# Mutations in a minibinder against a Solitalea protein

The target is a Solitalea protein annotated as biogenesis of lysosome-related organelles complex 1 subunit 5, or possibly one domain of it.

Target sequence: MNGTKQATDLHDEIAEWKNMVSLVRDELKGFNNSLQEVAKKSTSNDVKPFIEHFQNQFIRQNEVSDELFHDLKQVDKAVKLKAEGVEESEVDHLIENDQAALRDRTDSYQRIFNELKSEYNNFLTKHKN

The binder is a helical minibinder of 86 residues.

Starting sequence: SSPEEEARAEALNERFNDFIALLLAYADSSEQVELIMALHDAYQDGNYDEAERLFIETLEALGSMPEDVREEALEDFRELLREARQ

In silico complex, binder last:
């Protein structure tokens, strides 16, 4: 197995995932700001359950973002140690056990965010008028 | 309209919004939230037959809701609609 090539490919993939998480967090900040404006301008109690729904979903997505970003940093750190020649079973274990799970979590994270974004944009369209 | 009728209308609206909040708590997808938005629009427009159909469709879509909670919610929502039609 070409361990140097595999470590380089994984490092690049983790870098892309970290960048994607950062972009999602920036979008969530914008969504939170726009939701605050909707809440300030709305005089109707009819939209209140939707406002609370999105507030909670944005909080939850930010919590997942923090957890995922932390775990991505941990695996990236292990990948860098492996590339530097550190031979520890705990480093190998972290890379082997977390790589596939992190890819799956990252894919789900992006899919869930894209659904939330679509849902929120639809809400804004219905309630901007 | 009388103050009594306004208070009644507001109480009904608060009960309906509690149902919307309940449904949103179980929603797992954008498709489910779109059903809940359509339900909200139907009720606010006074289309109570459509609101009932959408409520049932939404309950069927919310797979995580326990069956006894679902059955009780439908019964309570039908009572709300009966009062709203008065």

The site on the target is largely helical. One stretch presents N45, D46, P49, F50 and H53, and another presents E115, S118, E119, N122, F123 and K126. All structures and binding outcomes described here come from computation rather than measurement.

In the starting binder's first helix, N13 hydrogen-bonds to target D46 and N17 to the backbone of target N45, while I20 and L24 rest against target P49 and F50. In the second helix, binder I36, M37 and H40 gather around target F50, S30 and V33 meet target E119, and D41 forms a salt bridge with target K126. Every mutation is in the binder, and each variant is built on the running best, initially this design.

## A25E and M37Q

The variant carrying A25E and M37Q scores below the starting design. Binder A25, in the first helix, has no consistent target contact, whereas M37 lies against target F50, F54 and F123. The variant cannot be placed reliably on the target, plausibly because a polar amide suits these aromatic rings poorly. Neither mutation is kept.

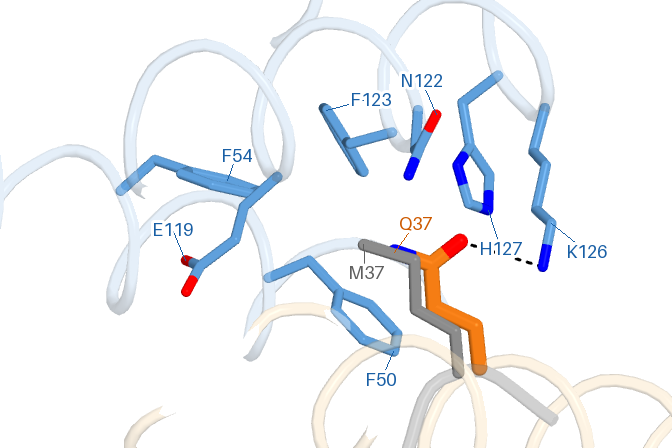
M37Q near target F50, F54 and F123, with the old side chain in gray, the new one in orange and target residues in blue. The close-ups each come from a single predicted structure, whose polar contacts are dashed; the description keeps to bonds found in a majority of the models.

## N17F and E34Q

With N17F and E34Q, predicted binding is weaker. Binder N17 bonds to the backbone of target N45 and touches P49, while E34, in the second helix, only grazes target N122. The new complex is too uncertain to interpret, but a phenylalanine side chain cannot supply that hydrogen bond. The starting design stands.

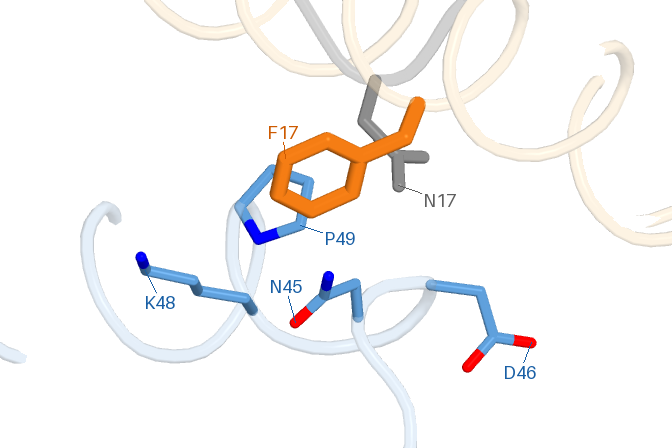
N17F beside target N45, D46, K48 and P49.

## I36L and M37Q

Combining I36L with M37Q is computed to be unfavorable, and the pair is dropped. Both original side chains contact target F50, and no dependable binding arrangement emerges after their replacement. This second setback with Q37 suggests that the position prefers a nonpolar residue, although M37Q is not tested alone.

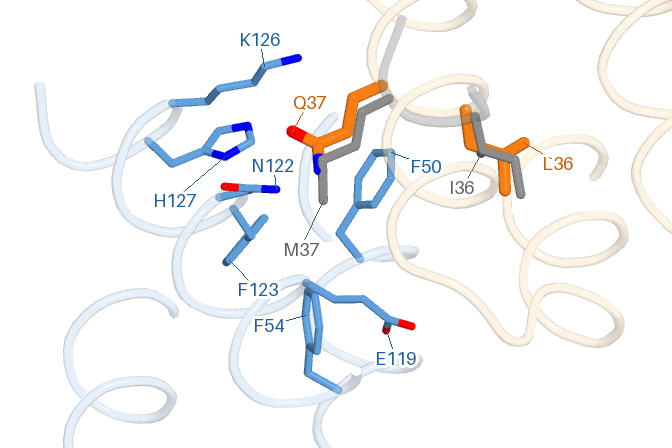
I36L and M37Q with target residues including F50, F54 and F123.

## E4A and T58V

E4A and T58V leave predicted binding essentially unchanged. The positions lie in the first and third helices, and neither engages the target consistently before or after mutation. Binder N17 gains a hydrogen bond to target D46 without evident benefit, and the starting design is retained.

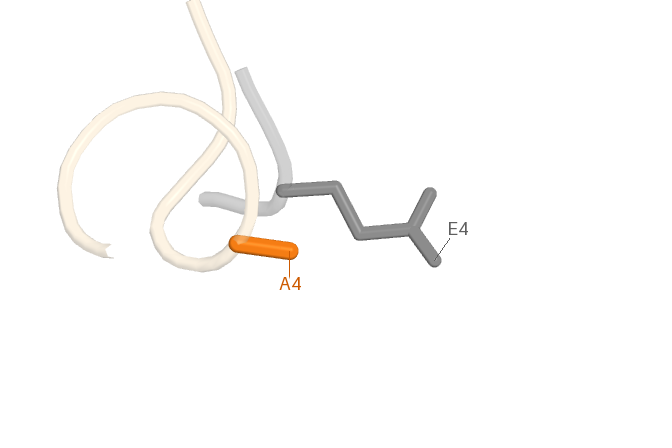
E4A, with no target residue near enough to be drawn.

## E34R and Q44L

The E34R and Q44L variant ranks about level with the running best and is not adopted. Binder R34 merely brushes target S118 and N122. Further along the second helix, L44 contacts target D46 more fully than glutamine does, but leucine probably gains little from a charged neighbor.

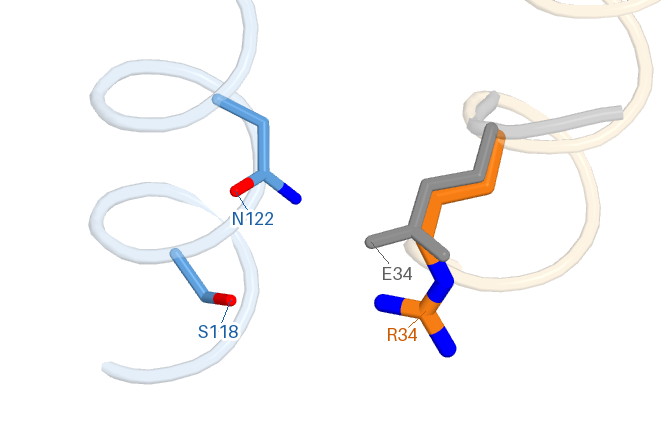
E34R near target S118 and N122.

## N17F and S29I

Together, N17F and S29I rank worse and are discarded. Binder S29 is a loop residue in marginal contact with target E115. As with the earlier F17 variant, the binder's placement becomes uncertain, which points to the shared mutation and perhaps to loss of the bond to target N45.

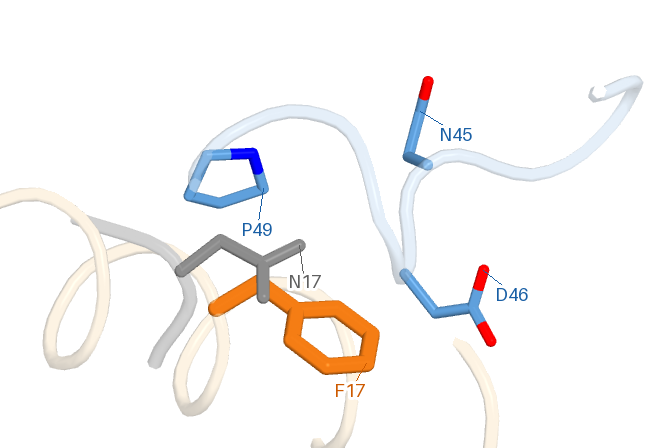
N17F alongside target N45, D46 and P49.

## I36W and H40N

Predicted binding is much weaker with I36W and H40N. Binder I36 and H40 both touch target F50, and H40 also bonds to the backbone of target D46. The variant yields no trustworthy complex and is rejected. Tryptophan may crowd the interface, or asparagine may be too small to replace the histidine ring.

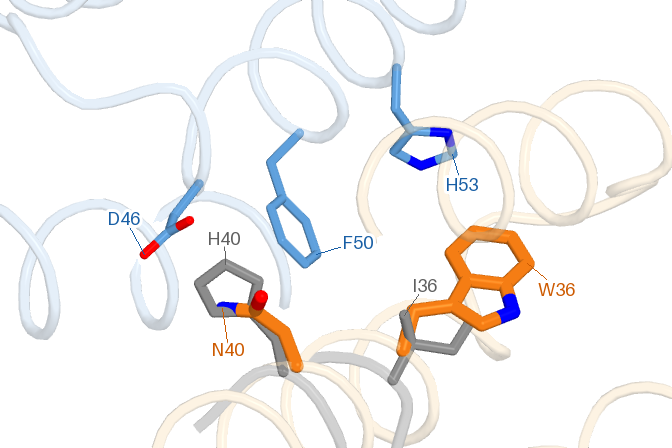
I36W and H40N with target D46, F50 and H53.

## L12N and N13Q

The variant with L12N and N13Q scores far above the starting design and becomes the running best. Position 12 has no persistent target contact in either form. Binder Q13 lies against target D46 instead of hydrogen-bonding to it, H40 switches its bond from that aspartate's backbone to its side chain, and binder Q44 also settles against it. The longer glutamine may allow a better fit here, though L12N could contribute indirectly.

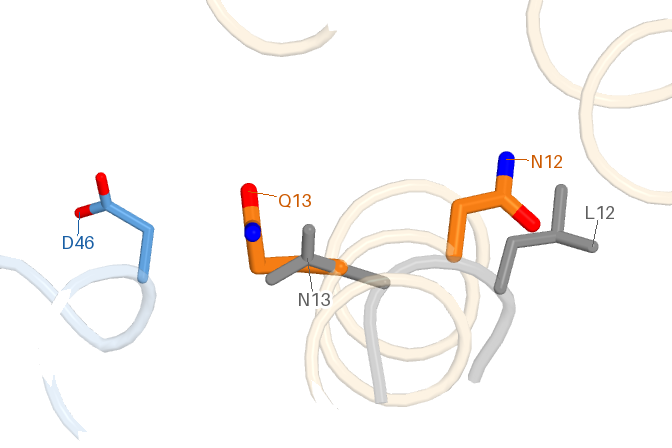
L12N and N13Q shown with target D46.

## N17K and M37D

N17K and M37D sharply reduce predicted binding and are not kept. Binder K17 touches target N45 and P49 but lacks the backbone hydrogen bond. D37 forms a salt bridge with target K126 while giving up methionine's contacts with target F50, F54, N122 and F123. An ion pair is probably poor compensation for that largely hydrophobic packing.

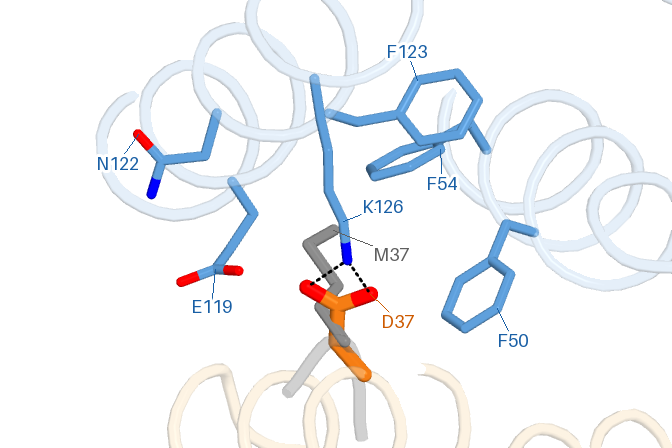
M37D among target F50, F54, F123 and K126.

## Q13N and I56V

Introducing Q13N and I56V gives a variant that ranks far worse. Binder N13 regains its hydrogen bond to target D46, and H40 returns from that residue's side chain to its backbone. Position 56, in the third helix, has no regular target contact. Since N12 is still present, the result suggests that Q13 underlies the earlier gain, although I56V might affect the binder's fold. The running best keeps Q13 and I56.

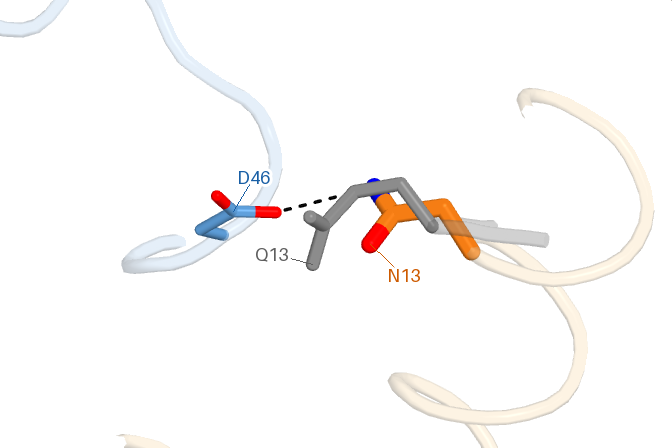
Q13N next to target D46.

## A21F and H40W

The pairing of A21F and H40W is computed to be unfavorable. Where alanine only skims target P49, binder F21 reaches target K48, P49 and E52. W40 keeps contact with target D46 and F50 and adds H127, but binder S30 loses the hydrogen bonds it makes to target E115 in the running best. The larger rings may shift the binder, and both are set aside.

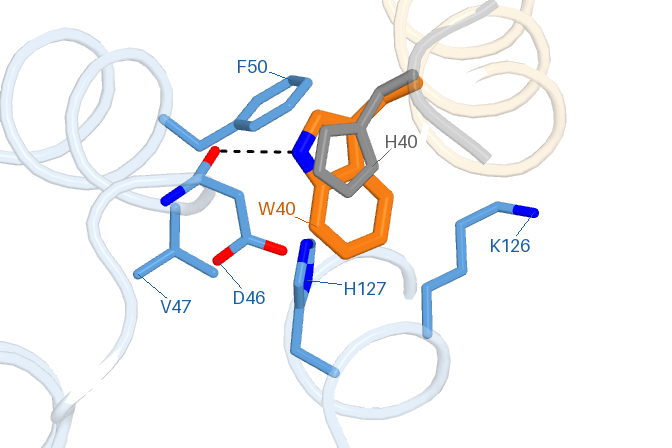
H40W with target D46, V47, F50, K126 and H127.

## F16L and M37I

Predicted binding is about the same after F16L and M37I, so the running best stays. Position 16, in the first helix, makes no lasting target contact. Binder I37 preserves packing with target F50, N122 and F123 but not F54 or K126, and S30 again loses its bonds to target E115. Isoleucine appears to be an adequate hydrophobic substitute for methionine.

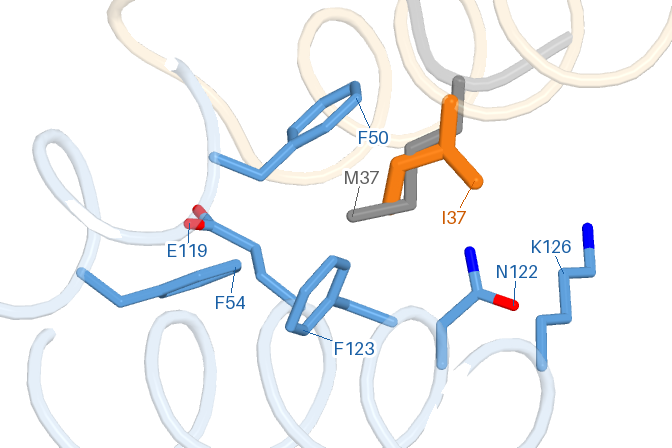
M37I near target F50, F54, N122 and F123.

## N17Q and S30T

With N17Q and S30T, the design scores below the running best and is not carried forward. Binder Q17 touches target N45, D46 and P49 without asparagine's backbone hydrogen bond. T30 bonds to target E119 in place of E115, and binder H40 reverts to the backbone of target D46. A reasonable inference is that position 17 needs the shorter amide's geometry.

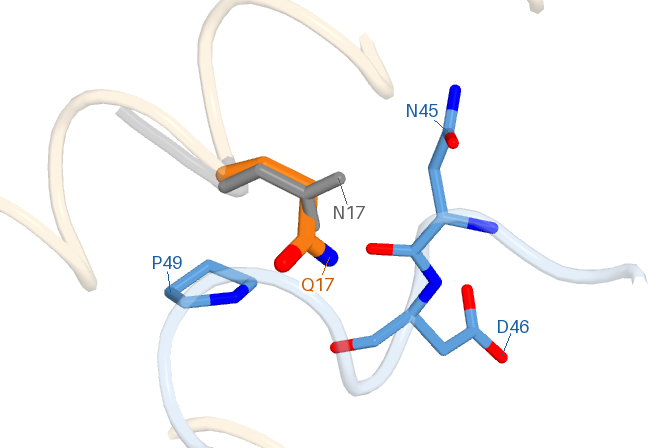
N17Q beside target N45, D46 and P49.

## S30T and D41E

S30T and D41E improve predicted binding, and both enter the running best. Binder T30 again exchanges target E115 for E119, bonding through its backbone and side chain. E41 loses the salt bridge and scarcely reaches target K126, while binder H40 now bonds to both the backbone and side chain of target D46. Because S30T also occurs in the preceding variant, its new bonds alone do not explain the gain.

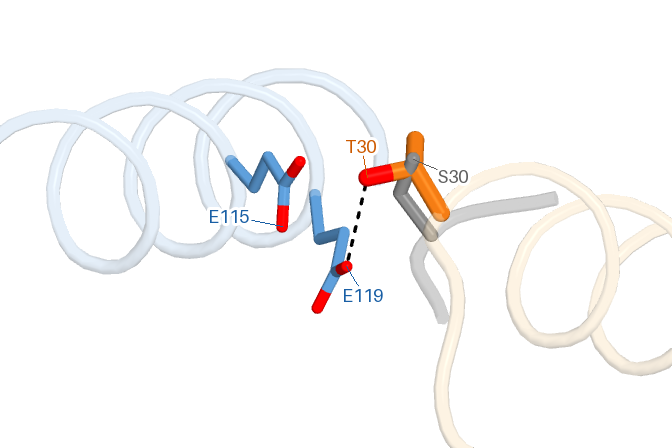
S30T with target E115 and E119.

## V33K and H40Q

The V33K and H40Q variant ranks far worse and is discarded. Binder K33 gains a salt bridge with target E119 and a hydrogen bond to target H53. However, Q40 loses histidine's packing and backbone bond with target D46, and binder M37 loses contact with target F54. The added polar interactions may not repay the disturbed packing.

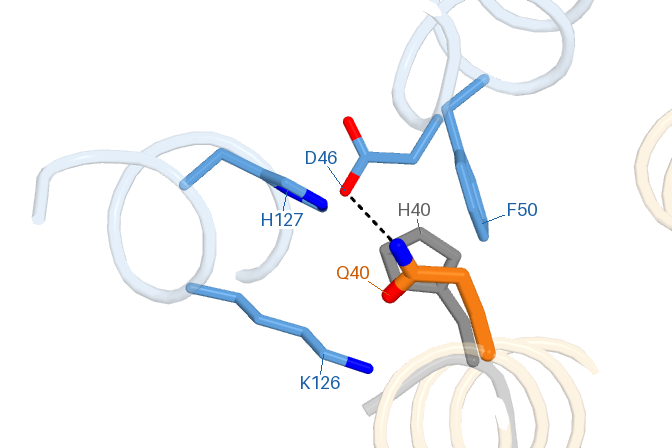
H40Q near target D46, F50, K126 and H127.

## E34N and M37I

Predicted binding is stronger with E34N and M37I, and both are carried forward. Binder N34 hydrogen-bonds to target N122, which glutamate only grazes, and I37 lies against target F50, N122, F123 and K126. Binder H40 gives up its bond to the side chain of target D46 and gains packing and a hydrogen bond with target H127, a loop residue, while binder Q44 loses its packing against target D46. Since an earlier I37 variant is neutral, N34 is a plausible contributor, but the backgrounds differ.

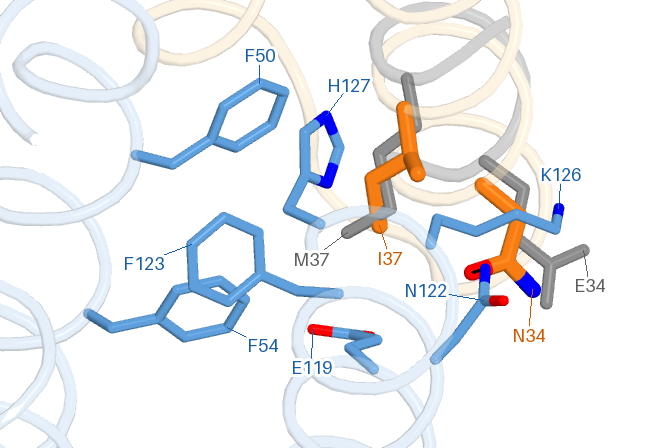
E34N and M37I with target residues including F50, N122, F123 and K126.

## Combined mutations: L12N, N13Q, S30T, E34N, M37I and D41E

The best design overall carries these six mutations. It ranks far better than the starting design, and its interface is predicted with confidence.

Final sequence: SSPEEEARAEANQERFNDFIALLLAYADSTEQVNLIIALHEAYQDGNYDEAERLFIETLEALGSMPEDVREEALEDFRELLREARQ

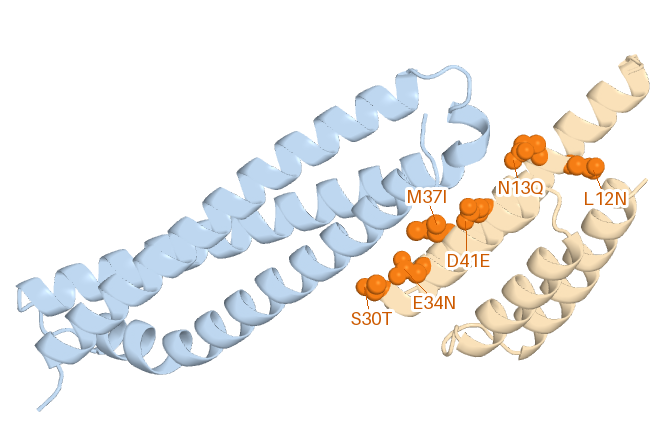
The final complex, with the target in pale blue, the binder in pale orange and side chains that differ from the start as orange spheres.

The predictions favor a hydrophobic center, with binder I20, L24, I36 and I37 covering target P49, F50 and F123. Position 37 accepts methionine or isoleucine, whereas variants with glutamine or aspartate there rank worse.

Around this center, they favor polar side chains of particular lengths: glutamine at 13 against target D46, asparagine at 17 for the backbone of target N45, and histidine at 40 between target D46, F50 and H127. Threonine at 30 and asparagine at 34 supply hydrogen bonds to target E119 and N122, with a compact valine at 33. As mutations come in pairs, these individual preferences remain inferences.

The predictions argue against replacing binder N17 or H40, since every variant that does so scores below its running best. They also discourage adding bulky aromatic rings at the interface, or trading the nonpolar residues at binder positions 33 and 37 for salt bridges.